Target, a monooxygenase: MPQDGPNVDVEIDPAHFRDVLGNYPTGVCVITASHASNGAVGIVVGSFGSVSLDPPLVAFYIGKGSGSWPQVRECGQFCVNVLGEDQLDLCGRIASRREDKFHDVAHRLTENGMPVLDDVVAYIECAIDAEIDAGDHFIVLGRVINLTTERDVGPLLFFRGGYGRFKELDE

Starting minibinder: MELLSVEFLYANEFRKIGSPGKEDQDVLVIAVKIRFRDEDGDERVETRMYHFVRKDPEDEFKLEAIPSRVEKV

Predicted structure:
Amino acid sequence: MPQDGPNVDVEIDPAHFRDVLGNYPTGVCVITASHASNGAVGIVVGSFGSVSLDPPLVAFYIGKGSGSWPQVRECGQFCVNVLGEDQLDLCGRIASRREDKFHDVAHRLTENGMPVLDDVVAYIECAIDAEIDAGDHFIVLGRVINLTTERDVGPLLFFRGGYGRFKELDE
Amino acid sequence: MELLSVEFLYANEFRKIGSPGKEDQDVLVIAVKIRFRDEDGDERVETRMYHFVRKDPEDEFKLEAIPSRVEKV
């Protein structure tokens, strides 16, 4: 019988990888924390999802090159802010590599000391449950402490390298 | 410098999981707010976040360097 098995040493072109994976749409979230020295910090991610109901777990993925992830990790806790369709400018401000932190970003601190951005669709307060080494990224598990829906508006979406809004199918 | 008060803010423990064959760690983060009087006699308030690490659940936690205060060369 001939030996059948995949060659696991395949190299994948990074541009092709991103292009194909861009066909899977995501929401847009901002991970926030209150850093001891730098105040509020935030990271834009599209890789957020629920993991478990019991215990209540969520996850996101973050590049190891992120300058802000070490600041969030130092806190040991974070908030996930789900952005609405009207918050593209906020997304761009936080995603820019400016040193201003949250200079002009309206937010408040929760009872648990976590920043919640104004007017988000929902927020989820988490303690870090695990940080898992996964190639050039970490998988971050969050143990959910509290979660709330804040507004009844459509989400900000990311698809094929562009931002959009949810449109219900024609009914 | 005169220490005036220490207020516990929060603590959280999480696991760092390495790739297969890499070492795992438990990390304990303890956040406190300290109030102290500096050399000039002024009262200051700072938040400090201490990281303790251990390799196995049976080990004692050991203090790790405070990441945000590492001097760059």

All structures and changes in binding described here are computational predictions, and none has been confirmed by measurement.

## Candidate 1: S68N

Once S68N is made, the predicted interaction with the target is essentially unchanged. Neither serine nor the larger asparagine makes a steady target contact from this site on the binder's fourth strand. The starting design remains the parent sequence.

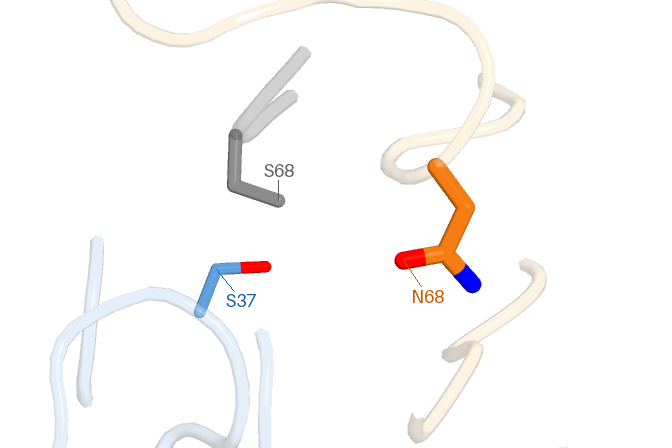
S68N near target S37, with the old binder overlaid on the new pose; the old side chain is gray, the new one orange and target residues blue. These views use one predicted model apiece and draw its polar contacts as dashes; only those that persist from model to model count as bonds in the text.

## Candidate 2: E13P + S19G + M49I

In silico, E13P + S19G + M49I should raise affinity. On the third strand, I49 packs against target C75 as methionine did, while P13 and G19 only graze target I128 and D133, respectively. Binder V29 gains contact with target G76, and binder N12 loses its hydrogen bond to target R143. These small shifts do not single out a cause. All three mutations enter the parent sequence.

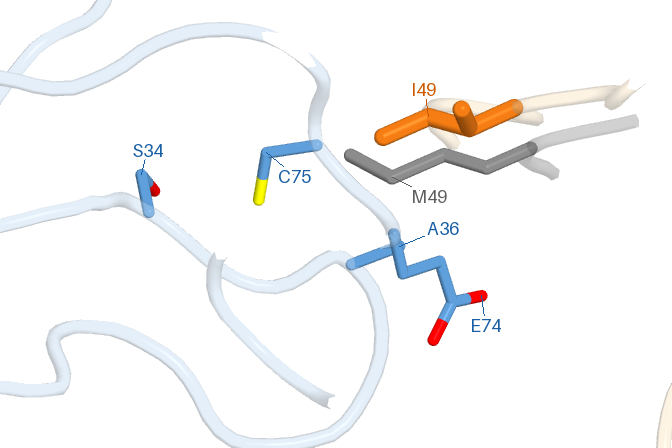
M49I beside target S34, A36, E74 and C75.

## Candidate 3: R15S + G18F + I49T

After R15S + G18F + I49T, predicted binding deteriorates sharply, and no reliable complex emerges. In the parent, R15 on the first strand forms backbone hydrogen bonds with target D129 and E131, pairing the two proteins like strands of a sheet. Serine may support that pairing less well, phenylalanine may crowd the following loop, and threonine offers target C75 less nonpolar surface. The parent is kept.

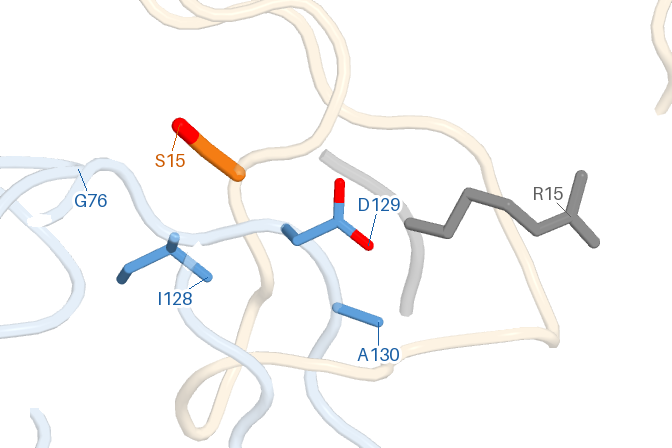
R15S overlaid on the parent's pose, near target G76, I128, D129 and A130.

## Candidate 4: F8L + N12Y + R15P

The computed effect of F8L + N12Y + R15P is a large drop in target engagement, with no dependable pose. Binder F8 has no steady target contact to lose, but N12 rests against target A127, where tyrosine may be too bulky. Proline lacks a backbone NH, so P15 probably disrupts the pairing with target D129 and E131. None is carried forward.

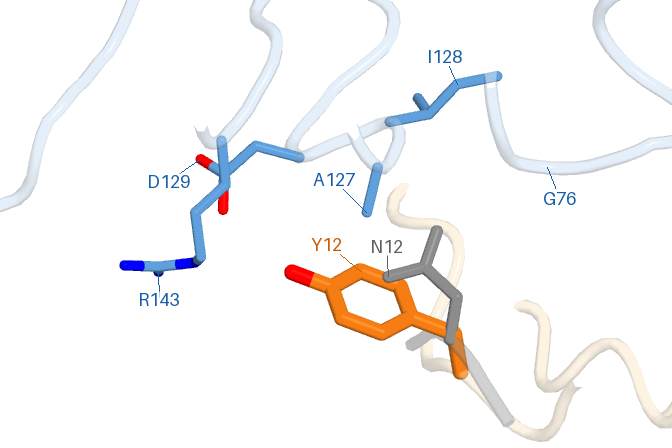
N12Y overlaid on the parent's pose, near target G76, A127, I128, D129 and R143.

## Candidate 5: P67Y

Swapping in P67Y is expected to make a stronger binder. Proline makes no steady contact from the fourth strand, whereas the tyrosine ring reaches target E74 and packs against it. Nearby, binder R69 settles against target A36 and S37. The added surface, and perhaps a more regular strand without proline, plausibly explain the gain. P67Y joins the parent sequence.

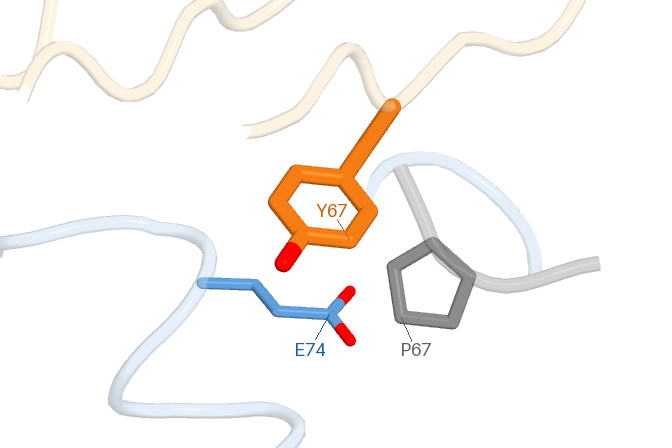
P67Y beside target E74, with the old binder overlaid on the new pose.

## Candidate 6: Y10F + N12Q + R69Y

Once Y10F + N12Q + R69Y is introduced, the modelled interaction is severely undermined. F10 still touches target C75 but, lacking a hydroxyl, loses the hydrogen bond to its backbone. The longer Q12 lies against target Q77, giving up the bonds N12 makes to target R143 and the backbone of G76 and I128. Y69 preserves packing on target A36 and S37, so the lost polar contacts are the likelier cause. The parent stays.

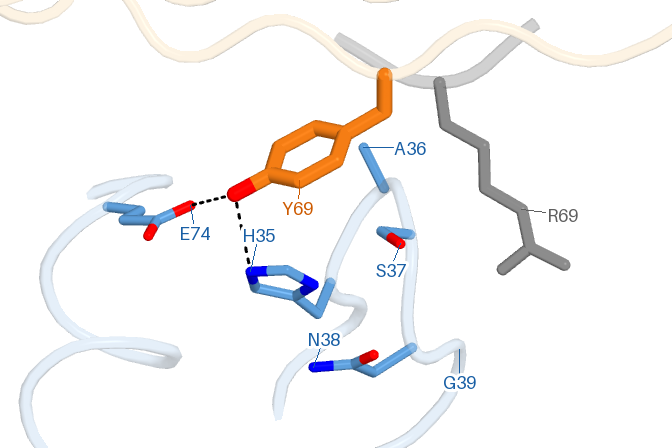
R69Y beside target H35, A36, S37, N38, G39 and E74.

## Candidate 7: Y10R + R15T + R69Q

In silico, Y10R + R15T + R69Q should lower affinity greatly, and no credible pose is found. The mutations remove the ring that packs on target C75 and Q77, alter a strand-pairing residue and shorten the side chain lying against target A36 and S37. Their individual costs cannot be separated, and all are discarded.

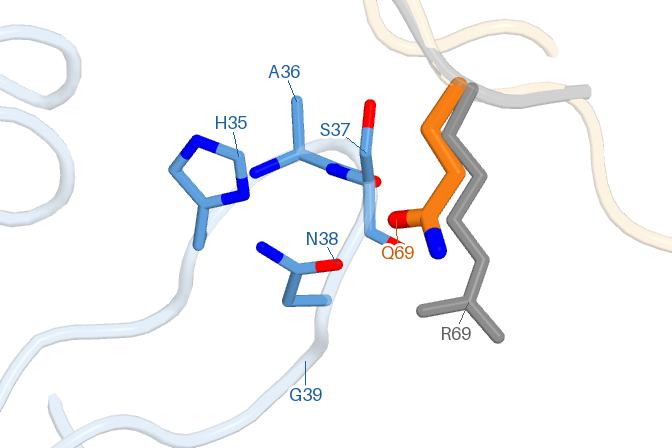
R69Q overlaid on the parent's pose, near target H35 through G39.

## Candidate 8: H51N

Predicted binding after H51N remains comparable. On the third strand, asparagine retains histidine's hydrogen bond to the backbone of target E74, though not its packing there. Elsewhere, small gains and losses appear to balance. A compact polar group therefore seems sufficient at this site. The parent is unchanged.

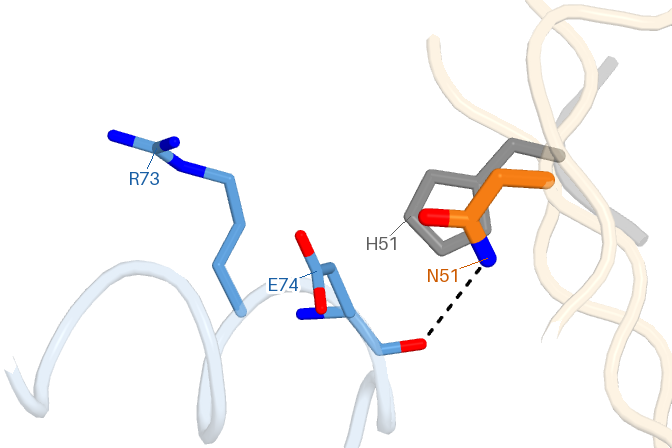
H51N beside target R73 and E74.

## Candidate 9: K16R + I49F + H51N

K16R + I49F + H51N has little net effect on computed target engagement. On the first strand, R16 gains a salt bridge with target E131 and packs on target R73, but like lysine it holds a positive charge close to that arginine. F49 packs on target C75, and N51 keeps the bond to target E74. The charge repulsion may limit what the extra contacts deliver. The parent is retained.

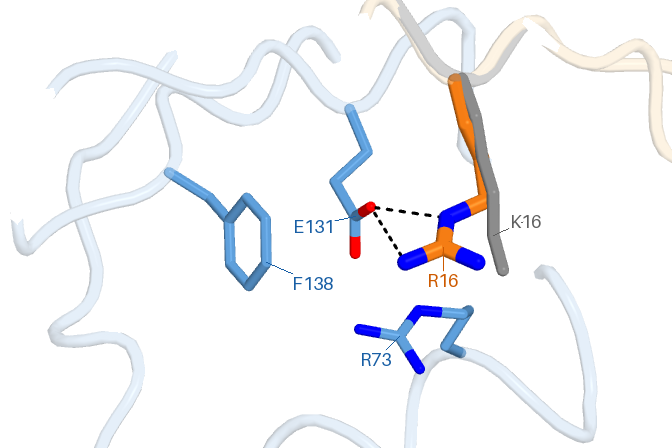
K16R among target R73, E131 and F138.

## Candidate 10: Y10R + K16R + H51L

Swapping in Y10R + K16R + H51L is predicted to make a weaker binder. R16 again bridges to target E131. R10 hydrogen-bonds to target Q77 and the C75 backbone but no longer packs on C75. Leucine has no polar side-chain group, and L51 loses steady contact with target E74 altogether. Since K16R was tolerated in candidate 9, the other two mutations are the stronger suspects. None is adopted.

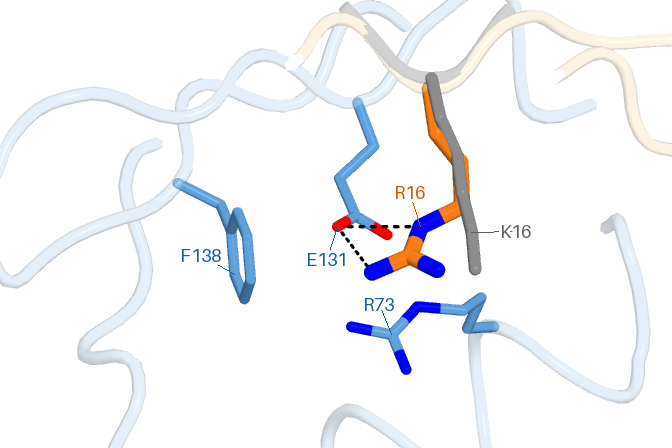
K16R in this candidate, with target R73, E131 and F138.

## Candidate 11: R15Y + K22L + I49V

Once R15Y + K22L + I49V is made, the predicted interaction is much weaker and the binder docks differently. Y15 now lies against target F158 and Y163, L22 against target R18, and V49 against target G162. The original pairing at position 15 is gone, as is the salt bridge from binder loop residue K22 to target D133. The new contacts apparently cannot compensate, and the parent stands.

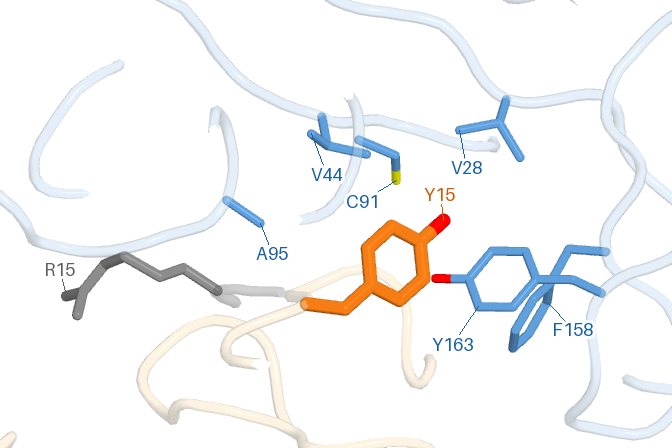
R15Y near target V28, V44, C91, A95, F158 and Y163, with the old binder overlaid on the new pose.

## Candidate 12: R15V + I17Q + G19S

In silico, R15V + I17Q + G19S should lower affinity. V15 and Q17 preserve the backbone pairing with target D129, E131 and D133, so arginine is not essential for those bonds. Q17 still packs on target I132, but a polar amide is probably a poorer partner for it than isoleucine. S19 gains a hydrogen bond to target D133, while binder K22 loses its salt bridge there. The parent is kept.

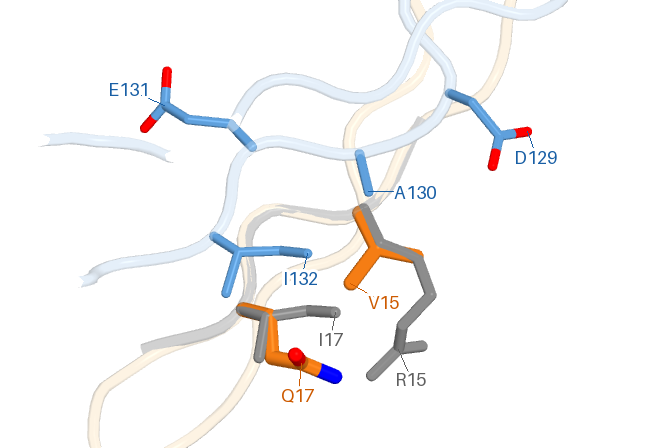
I17Q and R15V along target D129, A130, E131 and I132.

## Candidate 13: N12Y + R15P + G21P

Modelled binding after N12Y + R15P + G21P deteriorates severely, leaving no trustworthy pose. Binder G21 is a loop residue without steady target contact. The other two mutations recur from candidate 4, again suggesting that losing the N12 amide, putting proline in the paired strand, or both, disrupts docking. They are not carried forward.

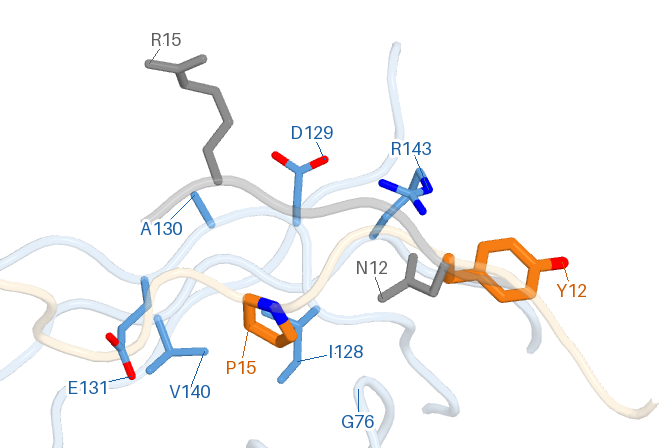
N12Y and R15P overlaid on the parent's pose, near target G76, I128 through E131, V140 and R143.

## Candidate 14: I49L

The computed effect of I49L is reduced target engagement. Isoleucine only brushes target A36, E74 and C75 in the current parent. Leucine packs on A36, but binder V29 loses contact with target G76. Because these side chains are isomers, shape rather than size or hydrophobicity probably accounts for the difference. The parent keeps I49.

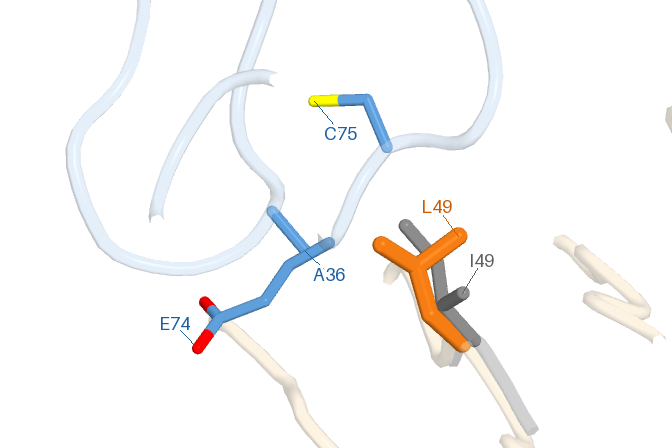
I49L beside target A36, E74 and C75.

## Candidate 15: V29I

Swapping in V29I is expected to weaken binding. Valine on the second strand fits against target G76, whereas isoleucine only skims target R73 through G76. Glycine exposes the target's backbone to close approach, and an extra methylene may spoil that fit. V29 stays.

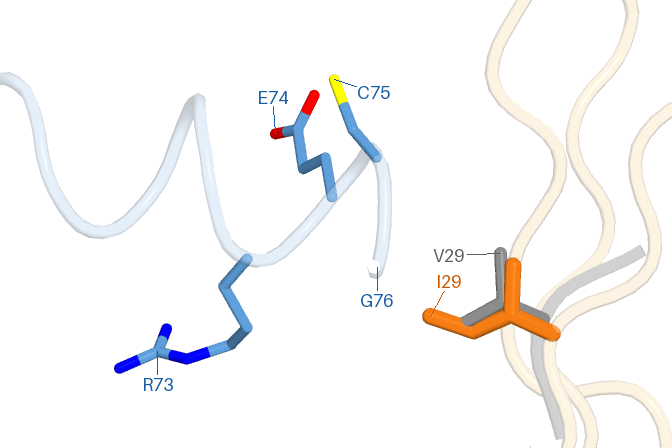
V29I beside target R73, E74, C75 and G76.

## Candidate 16: R15G + I17L + Y67L

Once R15G + I17L + Y67L is introduced, the predicted interaction is badly undermined, with no convincing complex. Glycine and leucine favor strands less than the residues they replace, which may loosen the pairing with target D129, E131 and D133. L67 also removes the ring that packs on target E74. No single cause is isolated, and the parent remains.

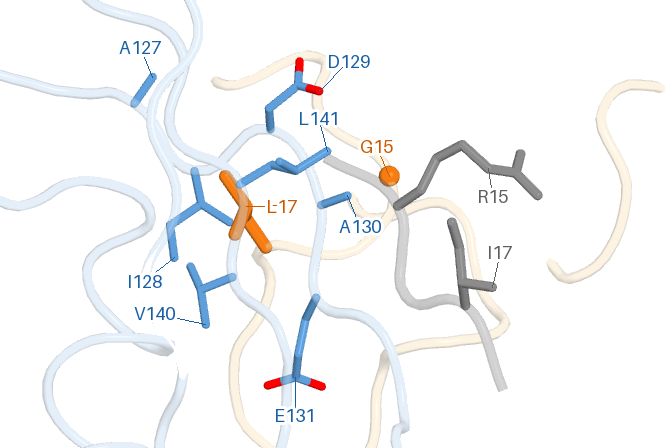
I17L and R15G overlaid on the parent's pose, near target A127 through E131, V140 and L141.

## Candidate 17: K33R + I49M + H51N

In silico, K33R + I49M + H51N should raise affinity. The restored, flexible M49 spans target H35, A36 and C75, and N51 both bonds to and packs on target E74. Position 33 on the second strand has no steady target contact before or after. Binder F14, K16 and V29 gain packing on target R73, E131 and C75, respectively, while binder R69 loses its packing.

H51N alone was neutral, so methionine's reach is a plausible contributor, though the mutations may act together. All three enter the parent sequence.

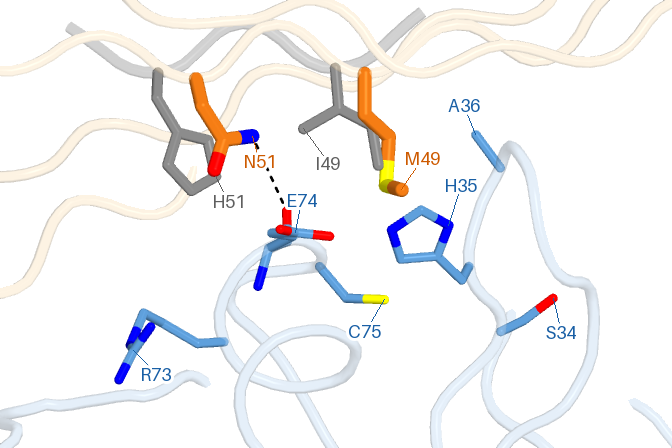
I49M and H51N near target S34, H35, A36, R73, E74 and C75.

## Candidate 18: G19S

Predicted binding after G19S remains comparable. Serine in the binder's loop packs on target D133, which glycine only grazes. Binder K22 loses its salt bridge to D133 but also escapes the like charge of target K64, so the changes may cancel. The parent keeps G19.

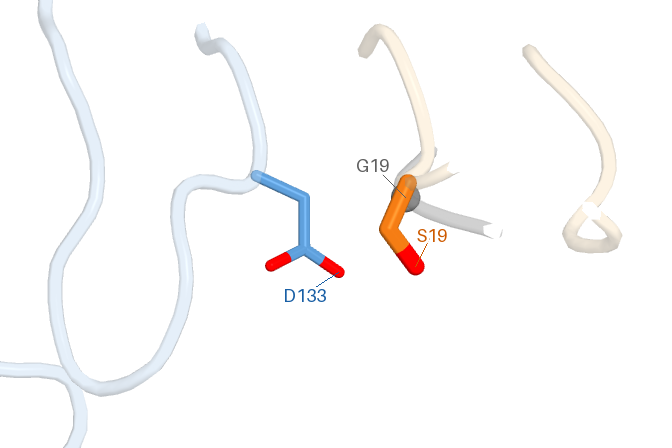
G19S beside target D133.

## The resulting design

Candidate 17 is the best design overall and is predicted to bind far better than the start. It carries E13P + S19G + K33R + H51N + P67Y, with position 49 back to methionine.

Final sequence: MELLSVEFLYANPFRKIGGPGKEDQDVLVIAVRIRFRDEDGDERVETRMYNFVRKDPEDEFKLEAIYSRVEKV

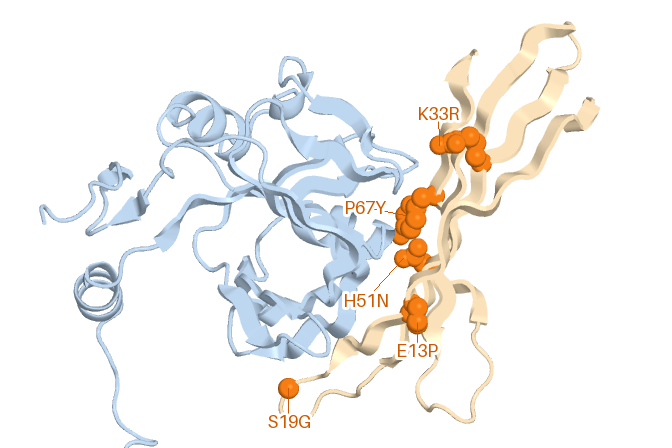
The final complex, with the target pale blue, the binder pale orange and side chains that differ from the start as orange spheres.

## What the target wants

The predictions favor a binder strand paired with target D129 through D133 by the backbones of binder R15 and I17, with nonpolar F14 and I17 covering target I128 and I132. Alongside it, they favor the tyrosine at binder position 10 and the short amide at 12, which hydrogen-bond to the backbone of target C75 and G76.

Across the rest of the interface, the models prefer small V29 against target G76 and flexible M49 between target H35, A36 and C75. Target E74 is well served by a hydrogen-bonding histidine or asparagine at binder position 51 and a tyrosine at 67.

The predictions argue against isoleucine at binder position 29 and leucine at 49, each tested alone. They also disfavor proline or glycine at 15, larger residues at 12, a polar residue at 17 and a nonpolar one at 51, although that evidence comes from combined mutations. Every candidate that replaces R15 is predicted to bind worse, so keeping it is the cautious choice.